The target is an SMI1/KNR4 family protein from Comamonadaceae.

Target sequence: MHALVELVARWRNEGLDLAEPVSAAQVQAVFSKLGATATPDVLAMYAAIGGMHEMDRELWCLWPLELIERENVDSSPDGVLFADYMINCWCYRLKNNGDGTSAVWVDPPDGSSSVPVARTLAEFFELYKTDATQLLDPAASQ

Starting nanobody, numbered sequentially along the chain: DVQLVESGGGLVQPGGSLRLSCAASESISNFKAMAWYRQGPGEQRELVAVIANDGGTEYADSVKGRFTISRDNAKNMVYLLMSNLRPEDTAVYYCNRYTFGPWGQGTQVTVSS

Predicted starting complex, target first:
């Protein structure tokens, strides 16, 4: 999660309105309500940053827990929505790999089925830092 | 605090057109993006269109080719030009600059013969 540490520092330097870090118990309580289990990497993400109350300059938003709970009330088994690009035009889901990590999938704006864009949450943040266009193009993630 | 006020709704026949307006109390040149949403009777609020600060736009598939989002920074206005309206476009329309609320009162669009 080295890329996330750098991103959080950048967001704080930009003066973004960030949510306070959240305990593992609070994260698991929300995920359990949604019928899911937060993997250790998801817990580490919310321990570093509780989410964002506004989008960053690149139009990305990591959701605080209250938004996750609200927006996943009717969620499918395809994973837990946790982030968006361009005000919900692209929405991102966490899907448990079963090995202590979560994969990241995207719901594209054309309404087609969710597709994977990162094998782990660490890869998701590395791509965001280095070439975020790969998070928008489902064919590039194949 | 920034106030966003929707207007321009009304009753129109199928195939008609309307232009919705979103007036901001502050300069919209400082906004990273602006969006229109709608909520039909008994339905959840859904995204309709987004315009980014660089002018990039995205649309829901159901309105693509019929609706156009635009912005006028000098007037502090965001518009939604709706063409070839259908009964299923009947909804209260809202503008917003965030993924979350708060939501304004919206403007009602009714498409009925």
């Amino acid at each position: 999660m080295h890329a996330l540490v750098e991103l959080v520092a950048r967001w704080r330097n930009e003066g973004l309105d960030l949510a306070e870090p959240v305990s593992a118990a609070q994260v698991q309580a929300v995920f359990s309500k949604l019928g899911a289990t937060a993997t250790p990497d998801v817990l580490a993400m919310y321990a570093a940053i509780g989410g964002m109350h506004e989008m960053d300059r690149e139009l990305w938003c990591l959701w605080p827990l209250e938004l996750i709970e609200r927006e996943n009330v009717d969620s499918s088994p395809d994973g837990v929505l946790f982030a968006d690009y361009m005000i919900n035009c692209w929405c991102y889901r966490l899907k448990n790999n079963g090995d202590g990590t979560s994969a990241v999938w995207v719901d594209p704006p054309d309404g087609s089925s969710s597709v994977p864009v990162a094998r782990t949450l660490a890869e998701f943040f590395e791509l965001y830092k280095t070439d975020a266009t790969q998070l928008l193009d489902p064919a590039a993630s194949q | 605090d920034v106030q966003l006020v929707e207007s321009g709704g009304g009753l129109v026949q199928p195939g008609g057109s309307l232009r919705l307006s979103c007036a901001a109390s502050e300069s919209i040149s400082n906004f990273k993006a602006m969006a229109w949403y709608r909520q039909g009777p008994g339905e959840q609020r859904e995204l309709v269109a987004v315009i980014a600060n660089d002018g990039g736009t995205e649309y829901a598939d159901s309105v693509k080719g019929r609706f156009t989002i635009s912005r006028d920074n000098a007037k502090n206005m965001v518009y939604l030009l709706m063409s070839n309206l259908r009964p299923e476009d009947t909804a209260v329309y809202y503008c917003n600059r965030y993924t979350f609320g708060p939501w304004g009162q919206g403007t009602q669009v009714t498409v009925s013969s």

All structures and outcomes here are computed predictions, and none has been tested experimentally.

## Round 1: Y98R

The CDR3 swap Y98R is computed to be favorable. Tyr98 only grazes the target's Glu54 and Ile87, whereas Arg98 hydrogen-bonds to the backbone of target His53. A flexible donor may suit this polar edge better than a ring. Although binder Val50 loses contact with target Ile87, the variant becomes the incumbent.

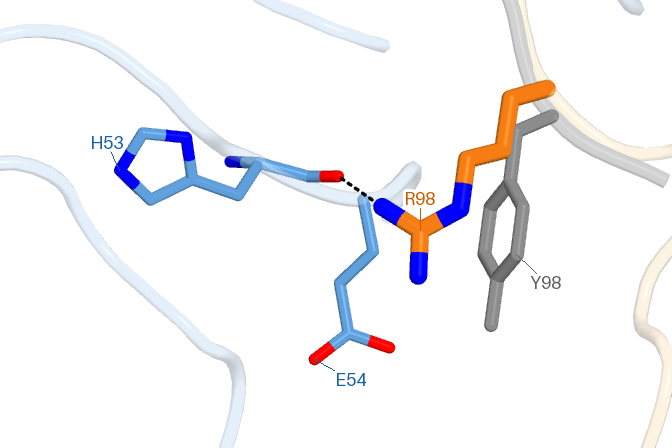
Y98R, with the old side chain in gray, the new one in orange, and target His53 and Glu54 in blue. Only one of the repeated predictions is pictured each time, with dashes for its possible hydrogen bonds; some don't hold up in repeat predictions, and the text doesn't count them.

## Round 2: G56R

In CDR2, G56R is computed to be favorable. Gly56 just brushes target Met86, while Arg56 hydrogen-bonds to target Tyr85, plausibly adding an anchor that glycine cannot supply. Binder Leu47 and Val50 also gain packing against target Asn88 and Ile87, respectively. The incumbent now carries both arginines.

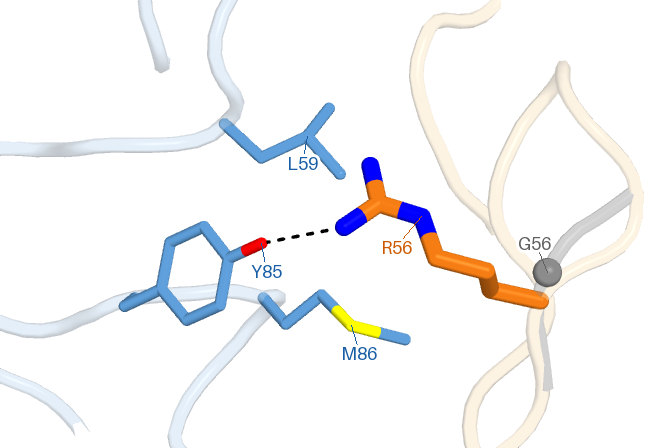
G56R beside target Leu59, Tyr85 and Met86.

## Round 3: F100S

F100S, in CDR3, is computed to be strongly unfavorable and is dropped. Phe100 rests against target Leu67, but with serine the binder cannot be placed reliably. A small polar side chain probably cannot replace the ring's hydrophobic surface.

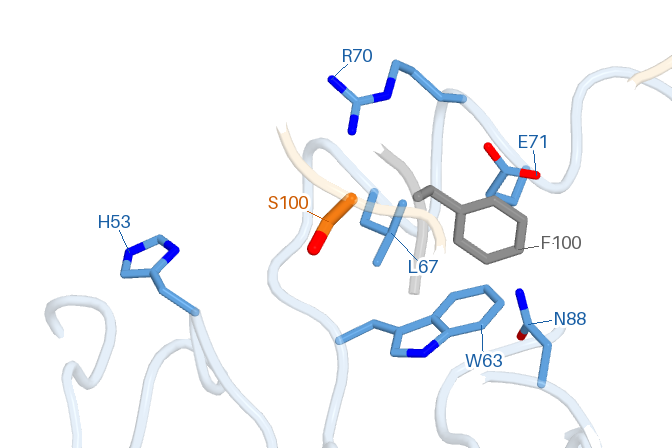
F100S overlaid on the incumbent's pose, near target Trp63, Leu67 and Glu71.

## Round 4: E58D and T99H

Together, E58D in CDR2 and T99H in CDR3 are computed to be strongly unfavorable. In the incumbent, Glu58 lies against target Met86, Cys89 and Trp90. Thr99 touches target Trp63, hydrogen-bonds to Asp84 and makes a backbone hydrogen bond with Asn88. The variant has no dependable pose and is discarded, with neither swap singled out as the cause.

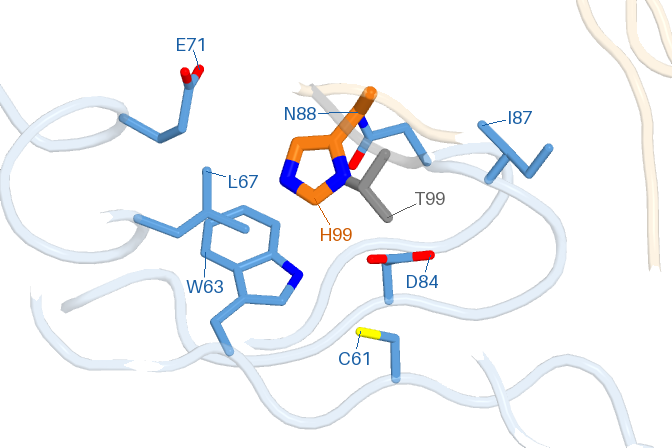
T99H overlaid on the incumbent's pose, among target Trp63, Asp84 and Asn88.

## Round 5: T57E and T99R

Pairing T57E with T99R is computed to be highly unfavorable, so the incumbent stays. CDR2 position 57 loses its faint contact with target Met86. Arg99 forms a salt bridge with target Asp84, hydrogen-bonds to Asn88 and lies against Trp63 and Leu67. However, binder Tyr37 and Arg98 lose their hydrogen bonds to target Asn88 and His53. The bulky arginine may disturb its neighbors, though Glu57 could also contribute.

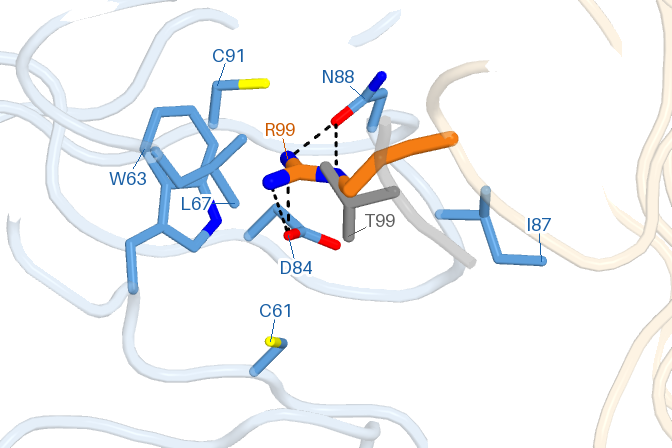
T99R with target Trp63, Leu67, Asp84 and Asn88.

## Round 6: A33M and T99V

The combination of A33M and T99V is computed to be strongly unfavorable and is rejected. Ala33, in CDR1, sits against target Met55 and Ile87, where methionine may not fit. Valine keeps the shape of Thr99 but has no hydroxyl for target Asp84. No reliable pose emerges, and either swap could be responsible.

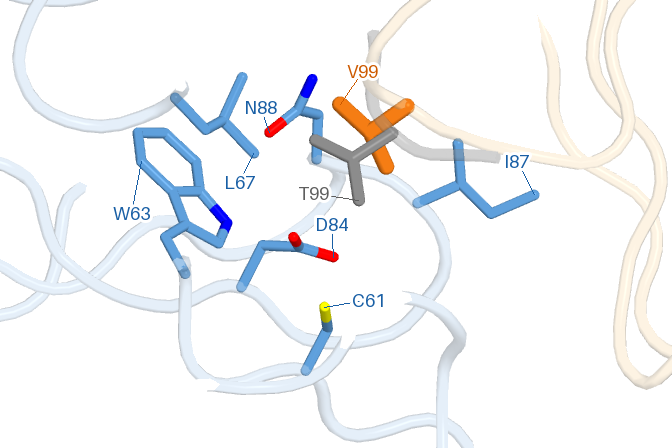
T99V overlaid on the incumbent's pose, near target Trp63, Asp84 and Asn88.

## Round 7: T99L

On its own, T99L is computed to be strongly unfavorable. Leucine touches target Trp63, Leu67 and Asn88 but gives up threonine's hydrogen bonds to Asp84 and Asn88. Binder Ala33 also loses its packing with target Met55, while Tyr37 loses its hydrogen bond and Leu47 its packing with target Asn88. This site seems to prefer a compact polar residue, and Thr99 stays.

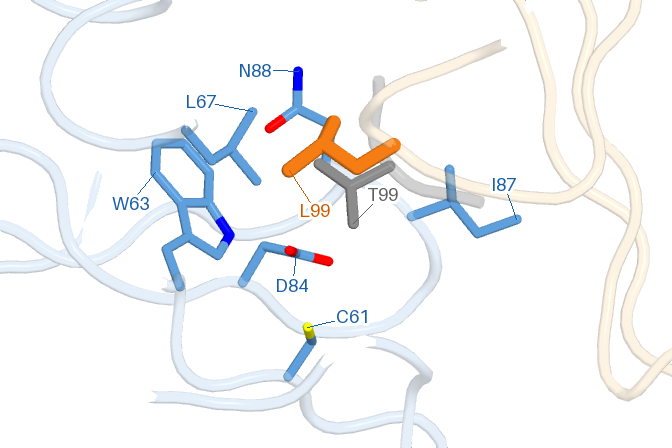
T99L among target Trp63, Leu67, Asp84 and Asn88.

## Round 8: K32E

The CDR1 charge reversal K32E is computed to be unfavorable. Lys32 forms salt bridges with target Glu14 and Glu54, hydrogen-bonds to the Met55 backbone and runs along Met55, Asp56 and Arg57. Glu32 keeps only the packing with Met55 and Arg57. The acidic patch probably repels another carboxylate, and the incumbent retains lysine.

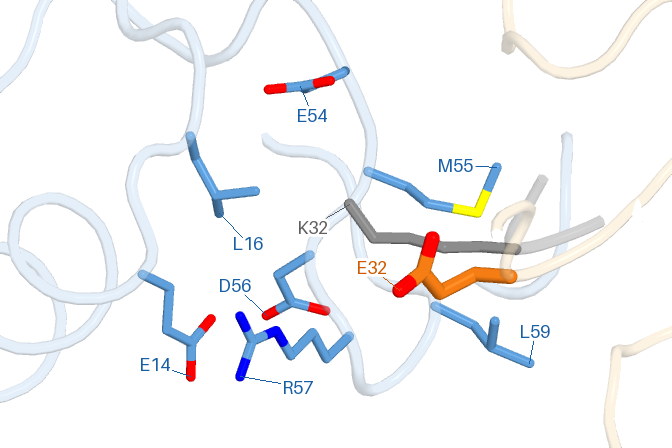
K32E beside target Glu14, Glu54, Met55, Asp56 and Arg57.

## Round 9: F100N

F100N is computed to be highly unfavorable and is set aside. The binder adopts a different pose, with Asn100 against target Asp107 instead of Leu67. This suggests that the phenylalanine ring helps set the binder's orientation.

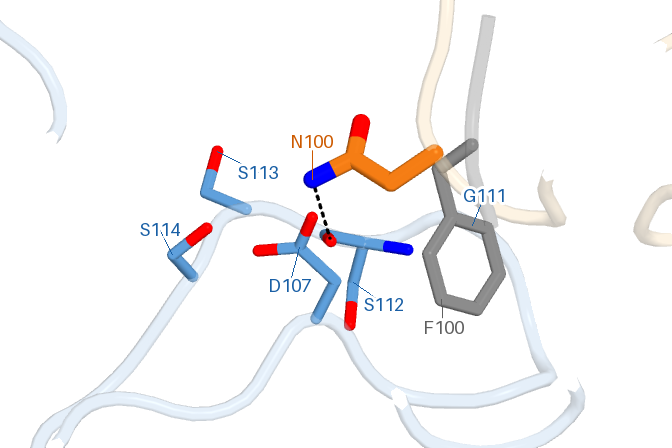
F100N near target Asp107, Gly111 and Ser112, with the incumbent overlaid on the new pose.

## Round 10: F100Q

At the same position, F100Q is computed to be unfavorable. The pose shifts again: Gln100 leaves target Leu67 for Asp107 and Gly111 and hydrogen-bonds to the Ser112 backbone. These contacts may explain the smaller penalty than with asparagine, but the incumbent holds.

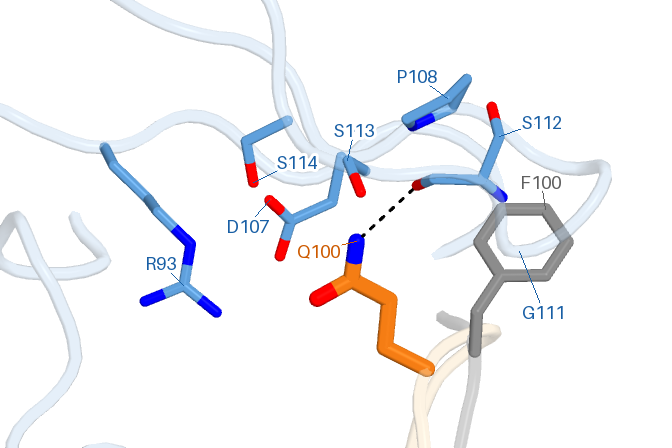
F100Q near target Asp107, Gly111 and Ser112, with the incumbent superimposed on the new pose.

## Round 11: F100W

The swap F100W is computed to be about neutral. Trp100 keeps the contact with target Leu67 and adds His53 and Cys61, and binder Thr99 gains packing with target Asn88. In exchange, binder Leu47 parts from Asn88, and Arg98 loses its hydrogen bond to target His53. A larger ring seems tolerated, with gains and losses perhaps cancelling. Phe100 is retained.

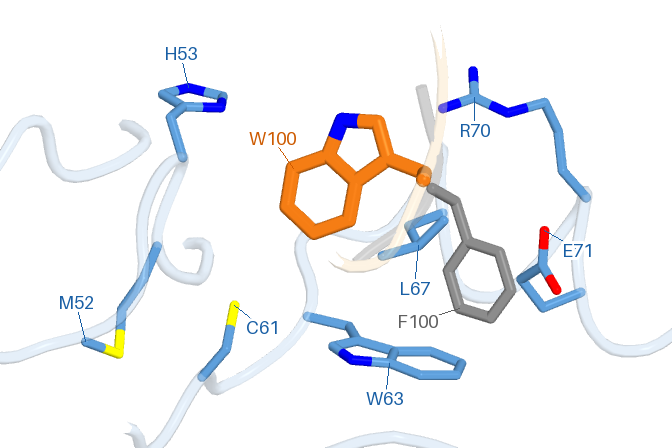
F100W with target His53, Cys61, Trp63 and Leu67.

## Round 12: A35P

In CDR1, A35P is computed to be strongly unfavorable and is dropped. Ala35 sits against target Ile87, and the proline variant yields no trustworthy pose. Proline constrains the backbone and lacks an amide hydrogen, so it may distort the strand that faces Ile87.

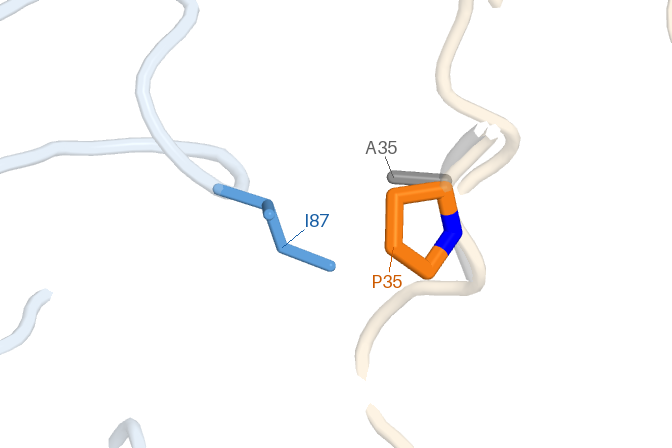
A35P overlaid on the incumbent's pose, beside target Ile87.

## Round 13: A52F

A52F, in CDR2, is computed to be highly unfavorable. Ala52 makes only glancing contact with target Leu59 and Met86, and with phenylalanine the binder's placement becomes uncertain. Light contact need not mean spare room, and the ring may crowd either the target or its own loop. Alanine stays.

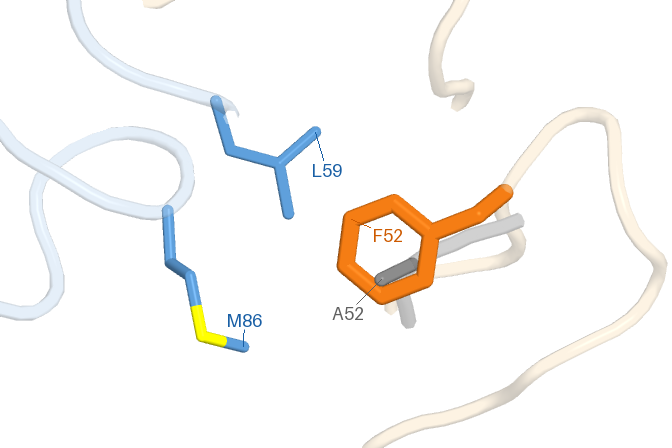
A52F next to target Leu59 and Met86.

## Round 14: R56V and T99Q

Made together, R56V and T99Q are computed to be strongly unfavorable. Val56 trades the hydrogen bond to target Tyr85 for packing against Met86. Gln99 still hydrogen-bonds to target Asp84 and touches Cys61, Ile87 and Asn88, but loses Trp63 and the backbone hydrogen bond with Asn88. Losses at either position could matter, and neither swap is kept.

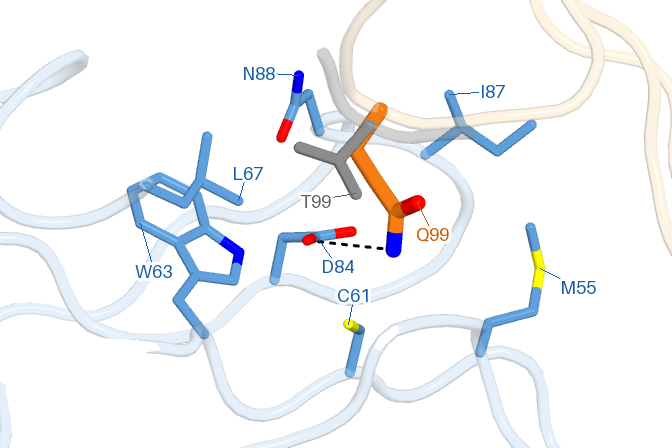
T99Q among target Cys61, Trp63, Asp84, Ile87 and Asn88.

## Round 15: F100I

F100I is computed to be strongly unfavorable, leaving the incumbent in place. Ile100 still meets target Leu67, and the only loss elsewhere is between binder Leu47 and target Asn88. The contacts do not explain so large a penalty, though the tolerance for tryptophan suggests that a flat ring matters beyond hydrophobicity.

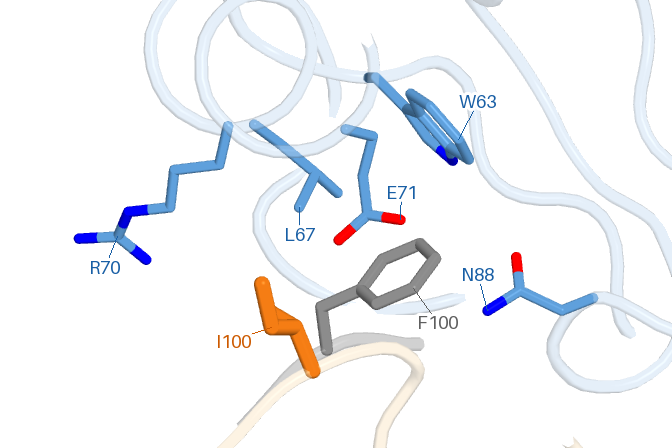
F100I beside target Trp63, Leu67 and Asn88.

## Round 16: N96V and R98Q

The CDR3 pair N96V and R98Q is computed to be favorable. Position 96 has no lasting target contact before or after. Gln98 lies against target Glu54 and hydrogen-bonds to the backbone of Met55 rather than His53. Glutamine may fit this edge better, or valine may support the loop from within, but their effects are not separated. Both join the incumbent.

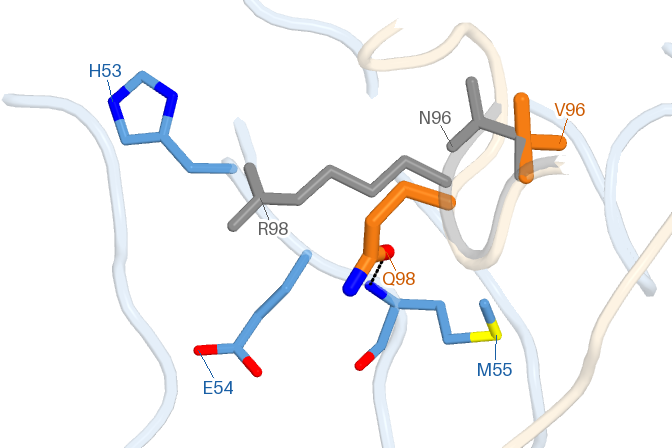
R98Q and N96V, with target His53, Glu54 and Met55.

## Round 17: K32N and M34I

In CDR1, K32N with M34I is computed to be roughly neutral. Asn32 gives up the salt bridges to target Glu14 and Glu54, but still touches Met55 and hydrogen-bonds to the Asp56 backbone. Position 34 skims target Ile87 either way. A positive charge at 32 thus appears dispensable, at least alongside Ile34. The incumbent is unchanged.

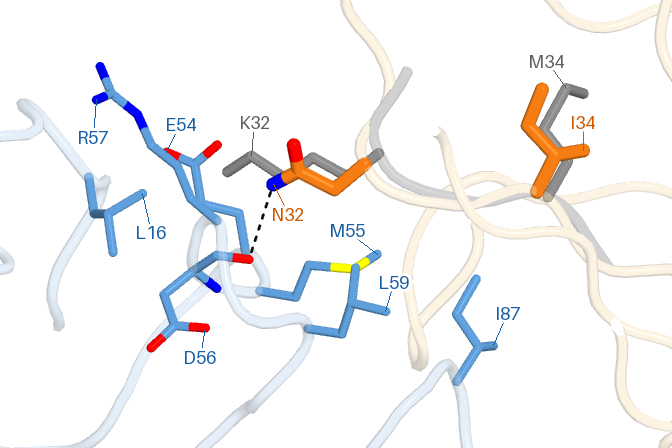
K32N and M34I, with target Glu54, Met55, Asp56 and Ile87.

## The final design and what the target wants

The best design carries G56R, N96V and Y98Q, the last reached by way of arginine. It is computed to be far more favorable than the start, and its interface is predicted with confidence.

Final sequence: DVQLVESGGGLVQPGGSLRLSCAASESISNFKAMAWYRQGPGEQRELVAVIANDGRTEYADSVKGRFTISRDNAKNMVYLLMSNLRPEDTAVYYCVRQTFGPWGQGTQVTVSS

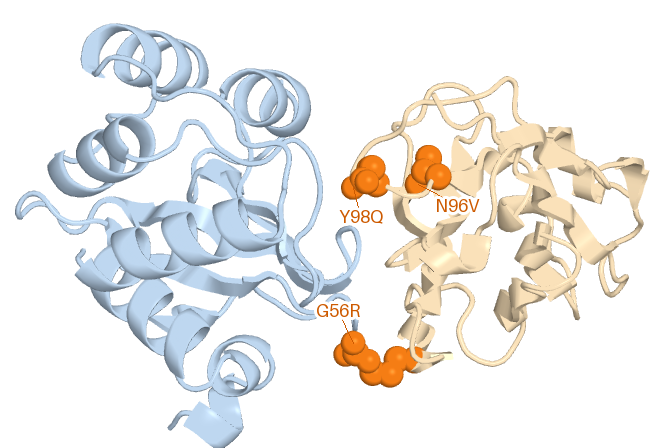
The final complex, with the target in pale blue, the binder in pale orange and side chains that differ from the start as orange spheres.

The predictions favor a binder that fits closely around the target's stretch from Met86 to Trp90. Binder Ala33, Ala35, Tyr37 and Val50 surround target Ile87, and Tyr37 hydrogen-bonds to Asn88. Binder Leu47 meets target Cys89, while Glu58 lies along Met86, Cys89 and Trp90. Framework residues Gln44 and Asp61 add contacts with target Asp74 and Asp110, respectively.

In CDR3, the predictions favor threonine at 99, hydrogen-bonded to target Asp84, since every variant replacing it fares far worse. Position 100 calls for an aromatic ring, phenylalanine or tryptophan, and the final Phe100 touches target Trp63, Leu67, Glu71 and Asn88.

Around this core, hydrogen-bond donors are preferred: Arg56 for target Tyr85, Gln98 (tested only with Val96) for the target's Met55 backbone, and Lys32 for its acidic Glu14 and Glu54. Asn32 does about as well when paired with Ile34.

The changes predicted to be worth avoiding in the binder are a negative charge at 32, proline at 35, a bulky ring at 52, larger side chains at 99 and nonaromatic ones at 100.